Side chains at the interface of a FecR minibinder

The starting design was a 73-residue minibinder modelled against the iron(III) dicitrate transmembrane sensor protein FecR, from Pseudomonadota. All structures and binding outcomes described here were computed, and none was measured.

Target sequence: MLTFHDAPLSEVVETLARYRSGVLRCDPAVADLRLSGTFPLGDPDAILQVIAQTLPITLRFITRYWVTLVPA

Starting binder sequence: DESEYIGLIFRVKDKNGNIIYRYAILFPKGSSKKEIKEFKKIALRSIRKSKYKDKKIAKEIAKQIKKAFEKVQ

Here is the predicted structure of the unmutated complex.
Amino acid sequence: MLTFHDAPLSEVVETLARYRSGVLRCDPAVADLRLSGTFPLGDPDAILQVIAQTLPITLRFITRYWVTLVPA
Amino acid sequence: DESEYIGLIFRVKDKNGNIIYRYAILFPKGSSKKEIKEFKKIALRSIRKSKYKDKKIAKEIAKQIKKAFEKVQ
Repeated sequence: MLTFHDAPLSEVVETLARYRSGVLRCDPAVADLRLSGTFPLGDPDAILQVIAQTLPITLRFITRYWVTLVPA
Repeated sequence: DESEYIGLIFRVKDKNGNIIYRYAILFPKGSSKKEIKEFKKIALRSIRKSKYKDKKIAKEIAKQIKKAFEKVQ
């Protein structure tokens, strides 16, 4: 399980990138949004989806292996 | 839609209605009652270990977590 405690989104994205193939980037405009949470390690894409439901962000897929988190 | 996970999202608002804290819990669909209790325990432990300056926020989120897990089968 991954846990975050009022972490900036940039830190969350950096952590998730360790468990995901390809490129995962965080737009500077949303990098300082704060998130806390408890997430299973086995599916980083499920975590990204719940983050997009929790914060005012959208997942932008440049390719299926290159995702950027951007303002909603 | 066809997500294999249940996401629980918790928000705390200040007196002006601004969201000042967001918490999310993700766990697999079809988790057993035992597994759900373990996810709840992990989440509550995470909140207690939080470095929040305002412990009132931490207590409110913990209360919301407990209530939400009462509704989960």

The binder's second strand lay alongside a FecR strand, with Arg22, Ala24 and Leu26 making backbone hydrogen bonds to the target's Ser36 and Thr38. Tyr5 and Ile9, on the binder's first strand, joined Leu26 in covering the target's Pro40 and the helix bearing Ala46, Val50 and Thr54. The binder's first helix reached FecR's N-terminal residues. Each trial mutated the current lead, initially this design, and was compared with it.

Trial 1. I9F was predicted to diminish binding. The binder's Ile9 had rested against Val50, Gln53 and Thr54 of the FecR helix, whereas the phenylalanine variant could not be placed with confidence. A rigid ring may have fitted this surface less well without offering a polar interaction in return. The starting design remained the lead.

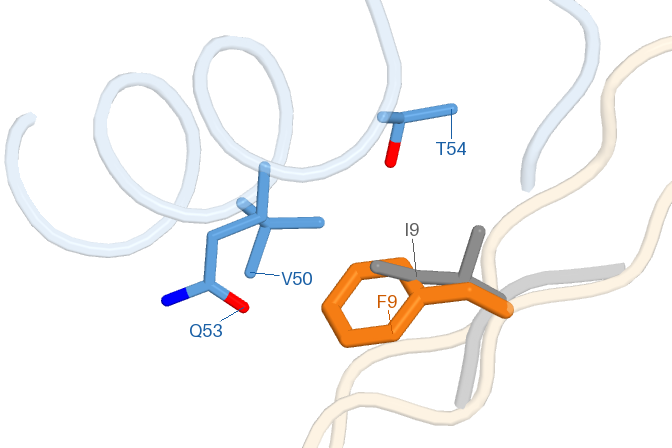
I9F beside FecR Val50, Gln53 and Thr54, with the old side chain in gray, the new one in orange and target residues in blue. Throughout, dashed lines are the polar contacts of just the one model drawn; a bond that most other predictions lack is treated as absent in the text.

Trial 2. With Y5L, Y21D and A24S together, predicted binding was much weaker. The binder's Tyr5 had covered FecR Pro40, Asp43 and Ala46, Tyr21 had hydrogen-bonded to the target's Ser36, and Ala24 had touched its Phe39. No reliable arrangement emerged for the variant, which was dropped. Losing aromatic surface and putting a hydroxyl near Phe39 were both plausible costs, but could not be separated.

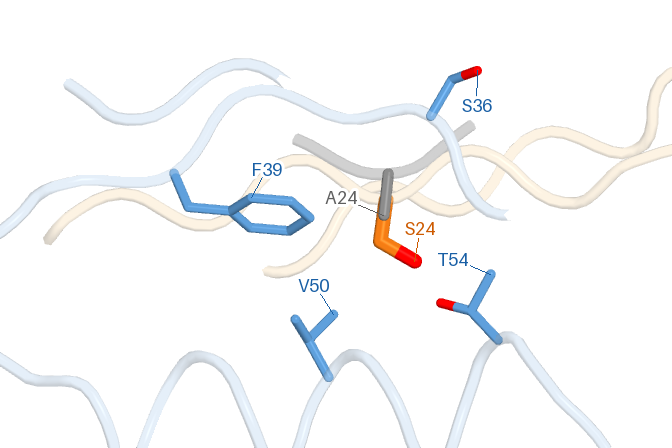
A24S near FecR Ser36, Phe39, Val50 and Thr54, with the variant laid onto the earlier design's pose.

Trial 3. The combination Y5P, G7L and R22M ranked far lower and was discarded. The binder's Gly7 had only grazed FecR Val50, but Arg22 had lain against the target's Thr54 and Leu55 and hydrogen-bonded to the Thr54 backbone. Methionine cannot donate that side-chain bond, and proline tends to disrupt strands. With the variant's placement uncertain, either remained a possible explanation.

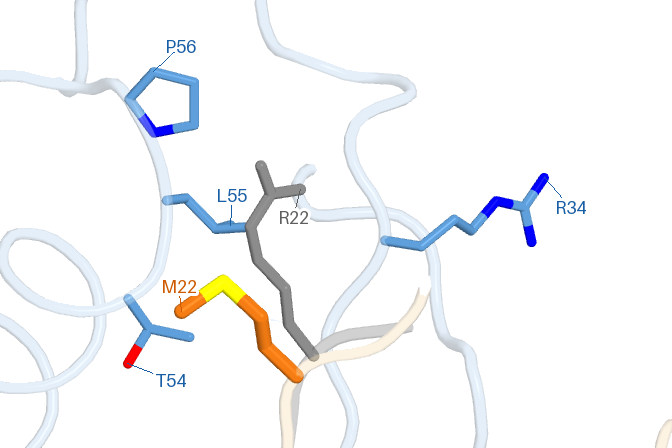
R22M with FecR Arg34, Thr54, Leu55 and Pro56.

Trial 4. I9Y left predicted binding essentially unchanged, so the lead stayed. The binder's Tyr9 kept contact with FecR Val50 and hydrogen-bonded to Gln53, but no longer touched Thr54. Elsewhere, binder Ser50 gained contact with target His5, while Arg11 and Arg22 lost hydrogen bonds to the target's Gln53 and Ser36, respectively. The comparison with phenylalanine suggested that the hydroxyl helped offset an awkward ring.

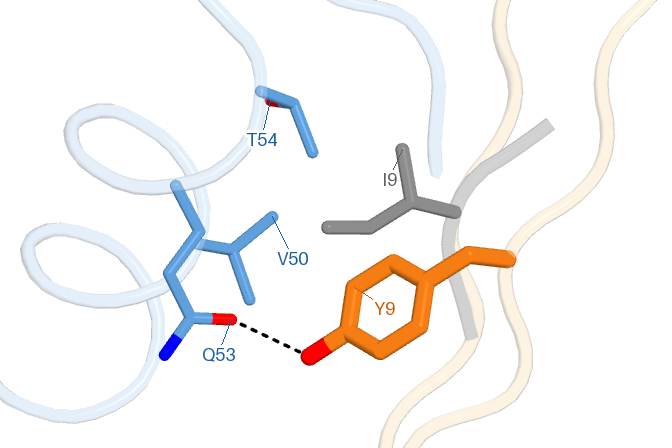
I9Y with FecR Val50, Gln53 and Thr54.

Trial 5. G7M with Y21T gave a design expected to be a weaker binder. Met7 reached FecR Val50 and Gln53, but Thr21 lost the tyrosine's hold on the target's Ser36. Despite some new contacts elsewhere, the binder's Ile9 and Arg11 let go of Gln53, and Arg22 lost its backbone bond to Ser36. Filling the space above glycine may have displaced its neighbours, though the tyrosine's removal could also have been responsible. Neither mutation was kept.

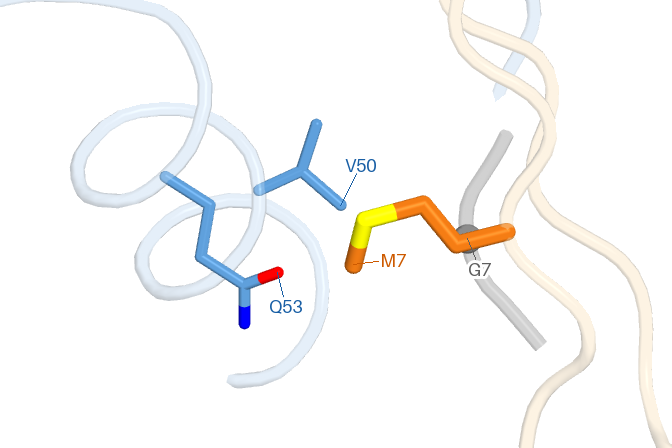
G7M with FecR Val50 and Gln53.

Trial 6. Predicted binding was sharply reduced by Y5F, Y21F and R22L, and the set was rejected. The rings survived, but the binder lost the side-chain groups with which Tyr21 had bonded to FecR Ser36 and Arg22 to the Thr54 backbone. The model found no convincing complex. Hydrophobic bulk alone seemed a poor substitute for these polar groups, although no mutation was isolated.

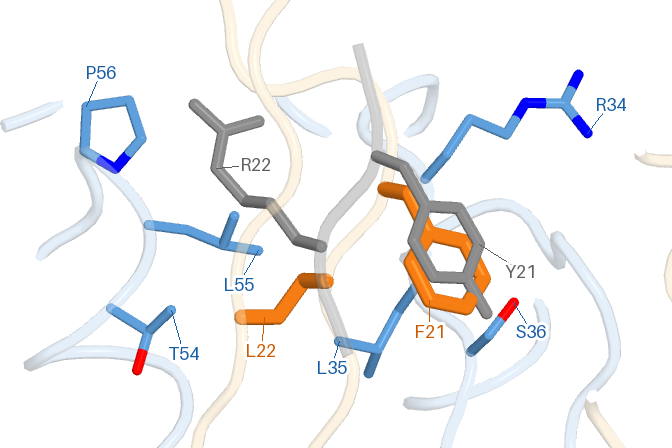
R22L and Y21F with FecR Arg34, Leu35, Ser36, Thr54, Leu55 and Pro56.

Trial 7. E2I was predicted to boost binding. Glu2, in the binder's N-terminal loop, had made no lasting contact, whereas isoleucine settled against Ala46, Gln49 and Val50 of the FecR helix. The backbone of binder Asp1 also gained a hydrogen bond to target Asp43. A nonpolar side chain probably suited this largely hydrophobic patch better than a carboxylate, and the variant became the current lead.

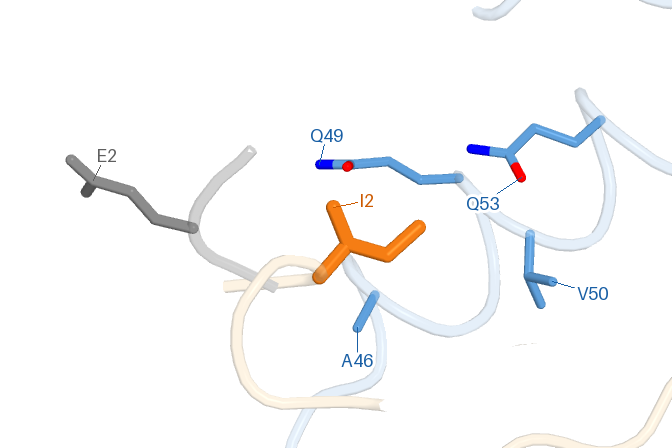
E2I with FecR Ala46, Gln49, Val50 and Gln53, the old binder laid onto the new pose.

Trial 8. Adding R11Y, R22V and A24F produced a design that ranked far lower and was set aside. The binder's Arg11 and Arg22 had hydrogen-bonded to the backbone of FecR Gln53 and Thr54, respectively, and Ala24 had sat against the target's Phe39. The variant had no dependable binding geometry. A ring at position 24 might have crowded the paired strands, but the loss of both arginines confounded that reading.

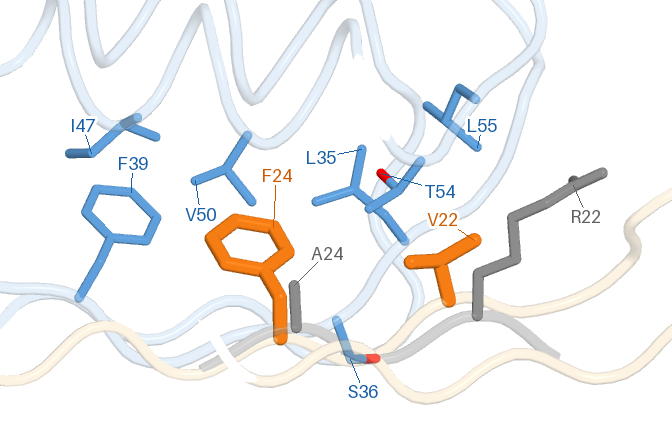
A24F and R22V with FecR Leu35, Ser36, Phe39, Ile47, Val50, Thr54 and Leu55.

Trial 9. With R11K and L26M, predicted binding was improved. The binder's Lys11 leaned on FecR Thr54 instead of bonding to the Gln53 backbone. Met26 preserved leucine's backbone bond to the target's Thr38 and its contacts with Pro40, Ala46 and Ile47, while also reaching Phe39 and Val50. The flexible methionine may have filled this hydrophobic pocket more completely, though the credit belonged to the pair. Both entered the lead.

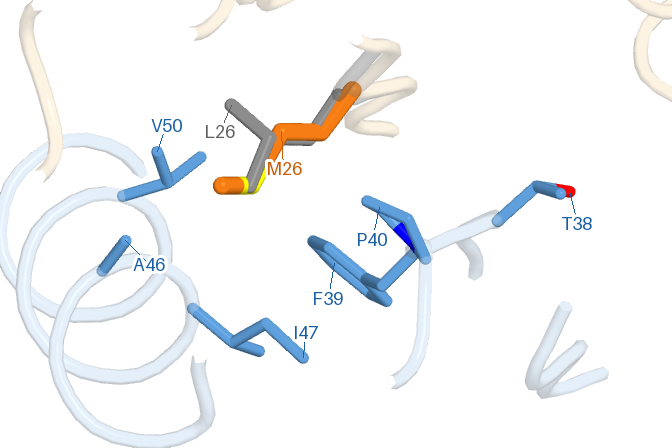
L26M with FecR Thr38, Phe39, Pro40, Ala46, Ile47 and Val50.

Trial 10. Y5H plus K51R made predicted binding much weaker, and neither was retained. The binder's His5 only brushed FecR Pro40 and Asp43, where tyrosine had covered both along with Ala46. Binder Arg51 gave up lysine's contact with target Asp6 and remained near the like-charged Arg34. Binder Lys11 gained a hydrogen bond to target Gln53, but Ser46 lost its bond to target His5. The smaller, more polar ring was a likely contributor.

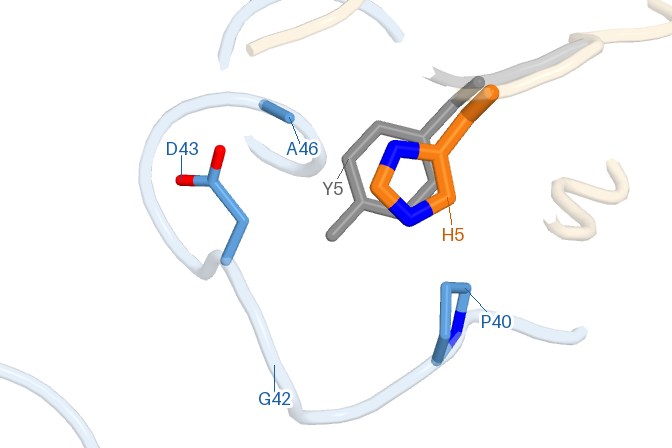
Y5H with FecR Pro40, Gly42, Asp43 and Ala46.

Trial 11. The Y23M variant was expected to be a stronger binder and became the current lead. On the binder's second strand, Met23 still lay over FecR Ser36 and Gly37 but lacked tyrosine's hydrogen bond to Thr38, while neighbouring Arg22 gained contact with the target's Pro56. That hydrogen bond was evidently dispensable. A more pliable side chain may have let the strand settle, but the contacts did not fully explain the gain.

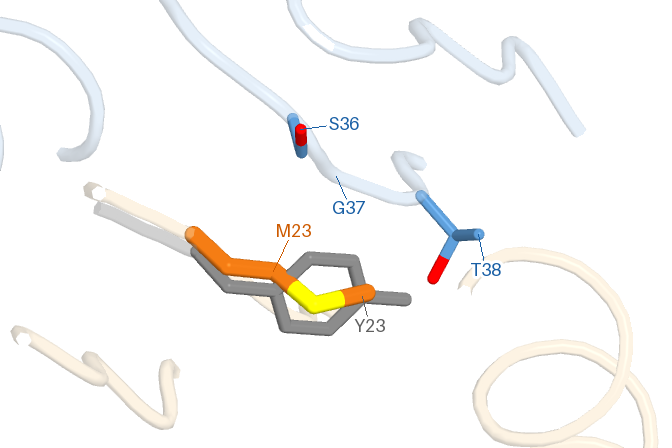
Y23M with FecR Ser36, Gly37 and Thr38.

Trial 12. M26N alone was predicted to diminish binding greatly and was not adopted. The binder's Met26 had been enclosed by FecR Phe39, Pro40, Ala46, Ile47 and Val50, and with asparagine the complex could no longer be modelled confidently. Burying a short polar amide among these nonpolar groups would probably sacrifice both packing and hydration.

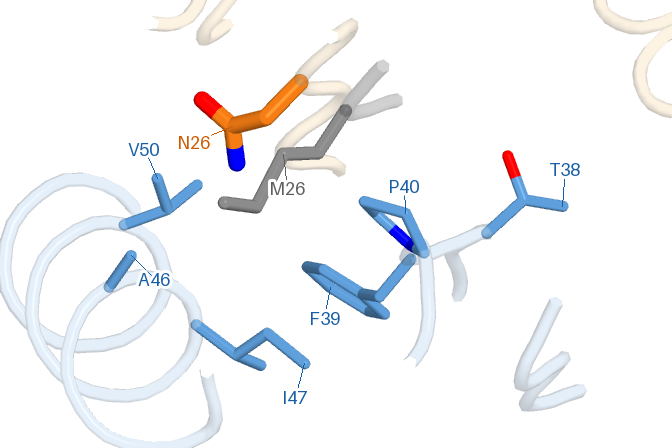
M26N with FecR Thr38, Phe39, Pro40, Ala46, Ile47 and Val50, the variant laid onto the earlier design's pose.

Trial 13. Under I2N and S46Y, predicted binding was greatly reduced, leaving the lead in place. The binder's Asn2 abandoned the FecR helix patch that isoleucine had covered. Tyr46, on the binder's first helix, replaced serine's hydrogen bond to target His5 with packing on His5 and Ser36 and bonds to Ser36 and the Asp6 backbone. Those additions did not rescue the pair. Trial 7 pointed to the loss of Ile2 as a cost, without clearing the tyrosine.

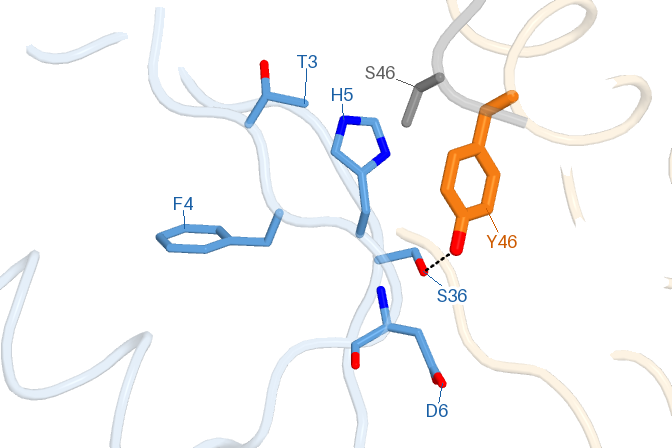
S46Y with FecR Thr3, Phe4, His5, Asp6 and Ser36.

Trial 14. I25Y, S46H and Y52T together ranked higher and were carried forward. The binder's Tyr25 spread over FecR Gly37 and Thr38, where isoleucine had scarcely reached Thr38, and His46 traded serine's hydrogen bond for packing on the target's His5 and Ser36. Thr52 shed only marginal contacts. Binder Ile42 also met target Thr38, while Tyr21 and Met23 lost packing along the FecR strand. The new rings may have covered that strand better, but their individual contributions were unknown.

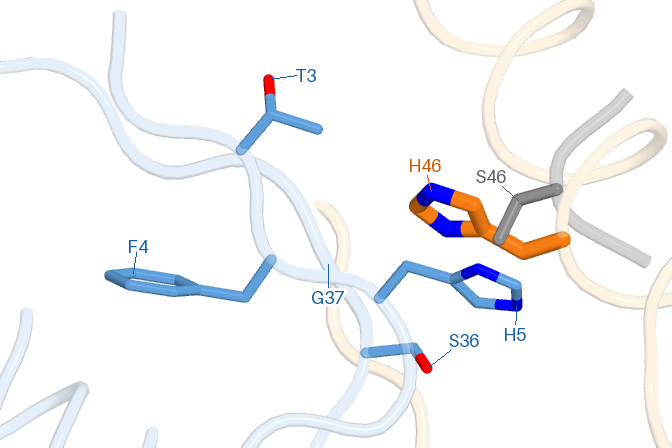
S46H with FecR Thr3, Phe4, His5, Ser36 and Gly37, the old binder laid onto the new pose.

Trial 15. Predicted binding was far weaker with M26A and K49E, so both were dropped. The binder's Met26 had filled the hydrophobic pocket, whereas Lys49 had hardly touched FecR His5. The variant's position on the target was unresolved. Alanine would leave much of the pocket empty, making it the likelier cause.

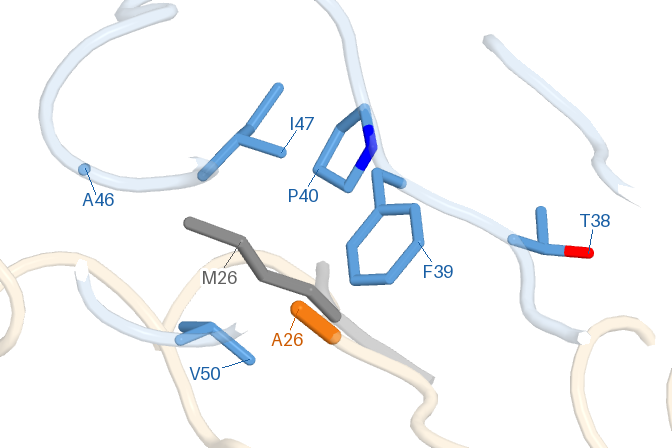
M26A with FecR Thr38, Phe39, Pro40, Ala46, Ile47 and Val50.

Trial 16. With G7V, K11L and K49E, predicted binding was about unchanged, and the lead stood. The binder's Val7 gained contact with FecR Val50, while Leu11 and Glu49, like the lysines they replaced, only skimmed the target. Binder Ile2 lost contact with target Gln49, and His46 with Ser36, perhaps cancelling the gain. Tolerance of Glu49 here strengthened the case against Ala26 in trial 15.

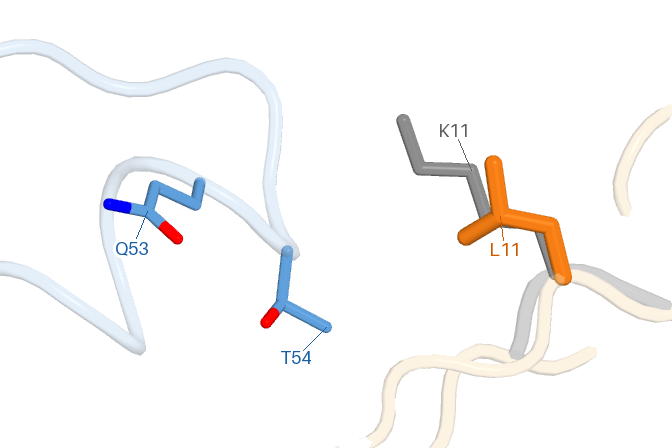
K11L with FecR Gln53 and Thr54.

The best design came from trial 14 and carried E2I, R11K, Y23M, I25Y, L26M, S46H and Y52T. It ranked far higher than the start, and its interface was modelled with confidence.

Final binder sequence: DISEYIGLIFKVKDKNGNIIYRMAYMFPKGSSKKEIKEFKKIALRHIRKSKTKDKKIAKEIAKQIKKAFEKVQ

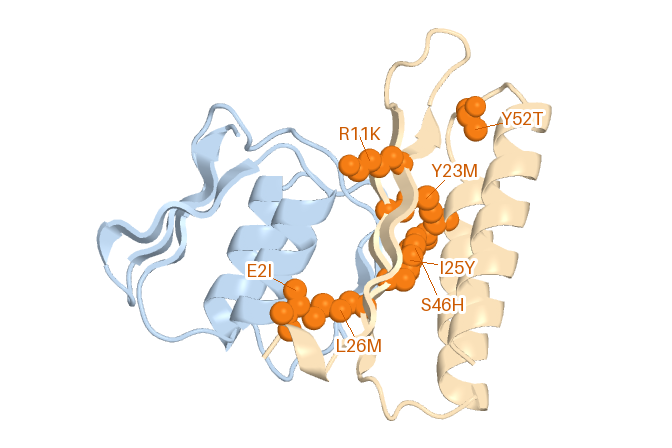
The whole final complex, with FecR in pale blue, the binder in pale orange and side chains that differ from the start as orange spheres.

Against FecR, the predictions favored a binder strand paired through positions 22, 24 and 26 with the target's Ser36 and Thr38, with methionine at 26 filling the pocket between the target's Phe39 and its helix. They favored isoleucine at binder position 2 against that helix, isoleucine or tyrosine at 9, and methionine over tyrosine at 23. Tyr25 and His46 were favored as part of a group. The binder's Tyr5, Arg22 and small Ala24 were best left alone, although they were changed only in combinations. The predictions argued against a short or polar side chain at 26, a polar one at 2 and phenylalanine at 9, and against assuming that extra contacts always help.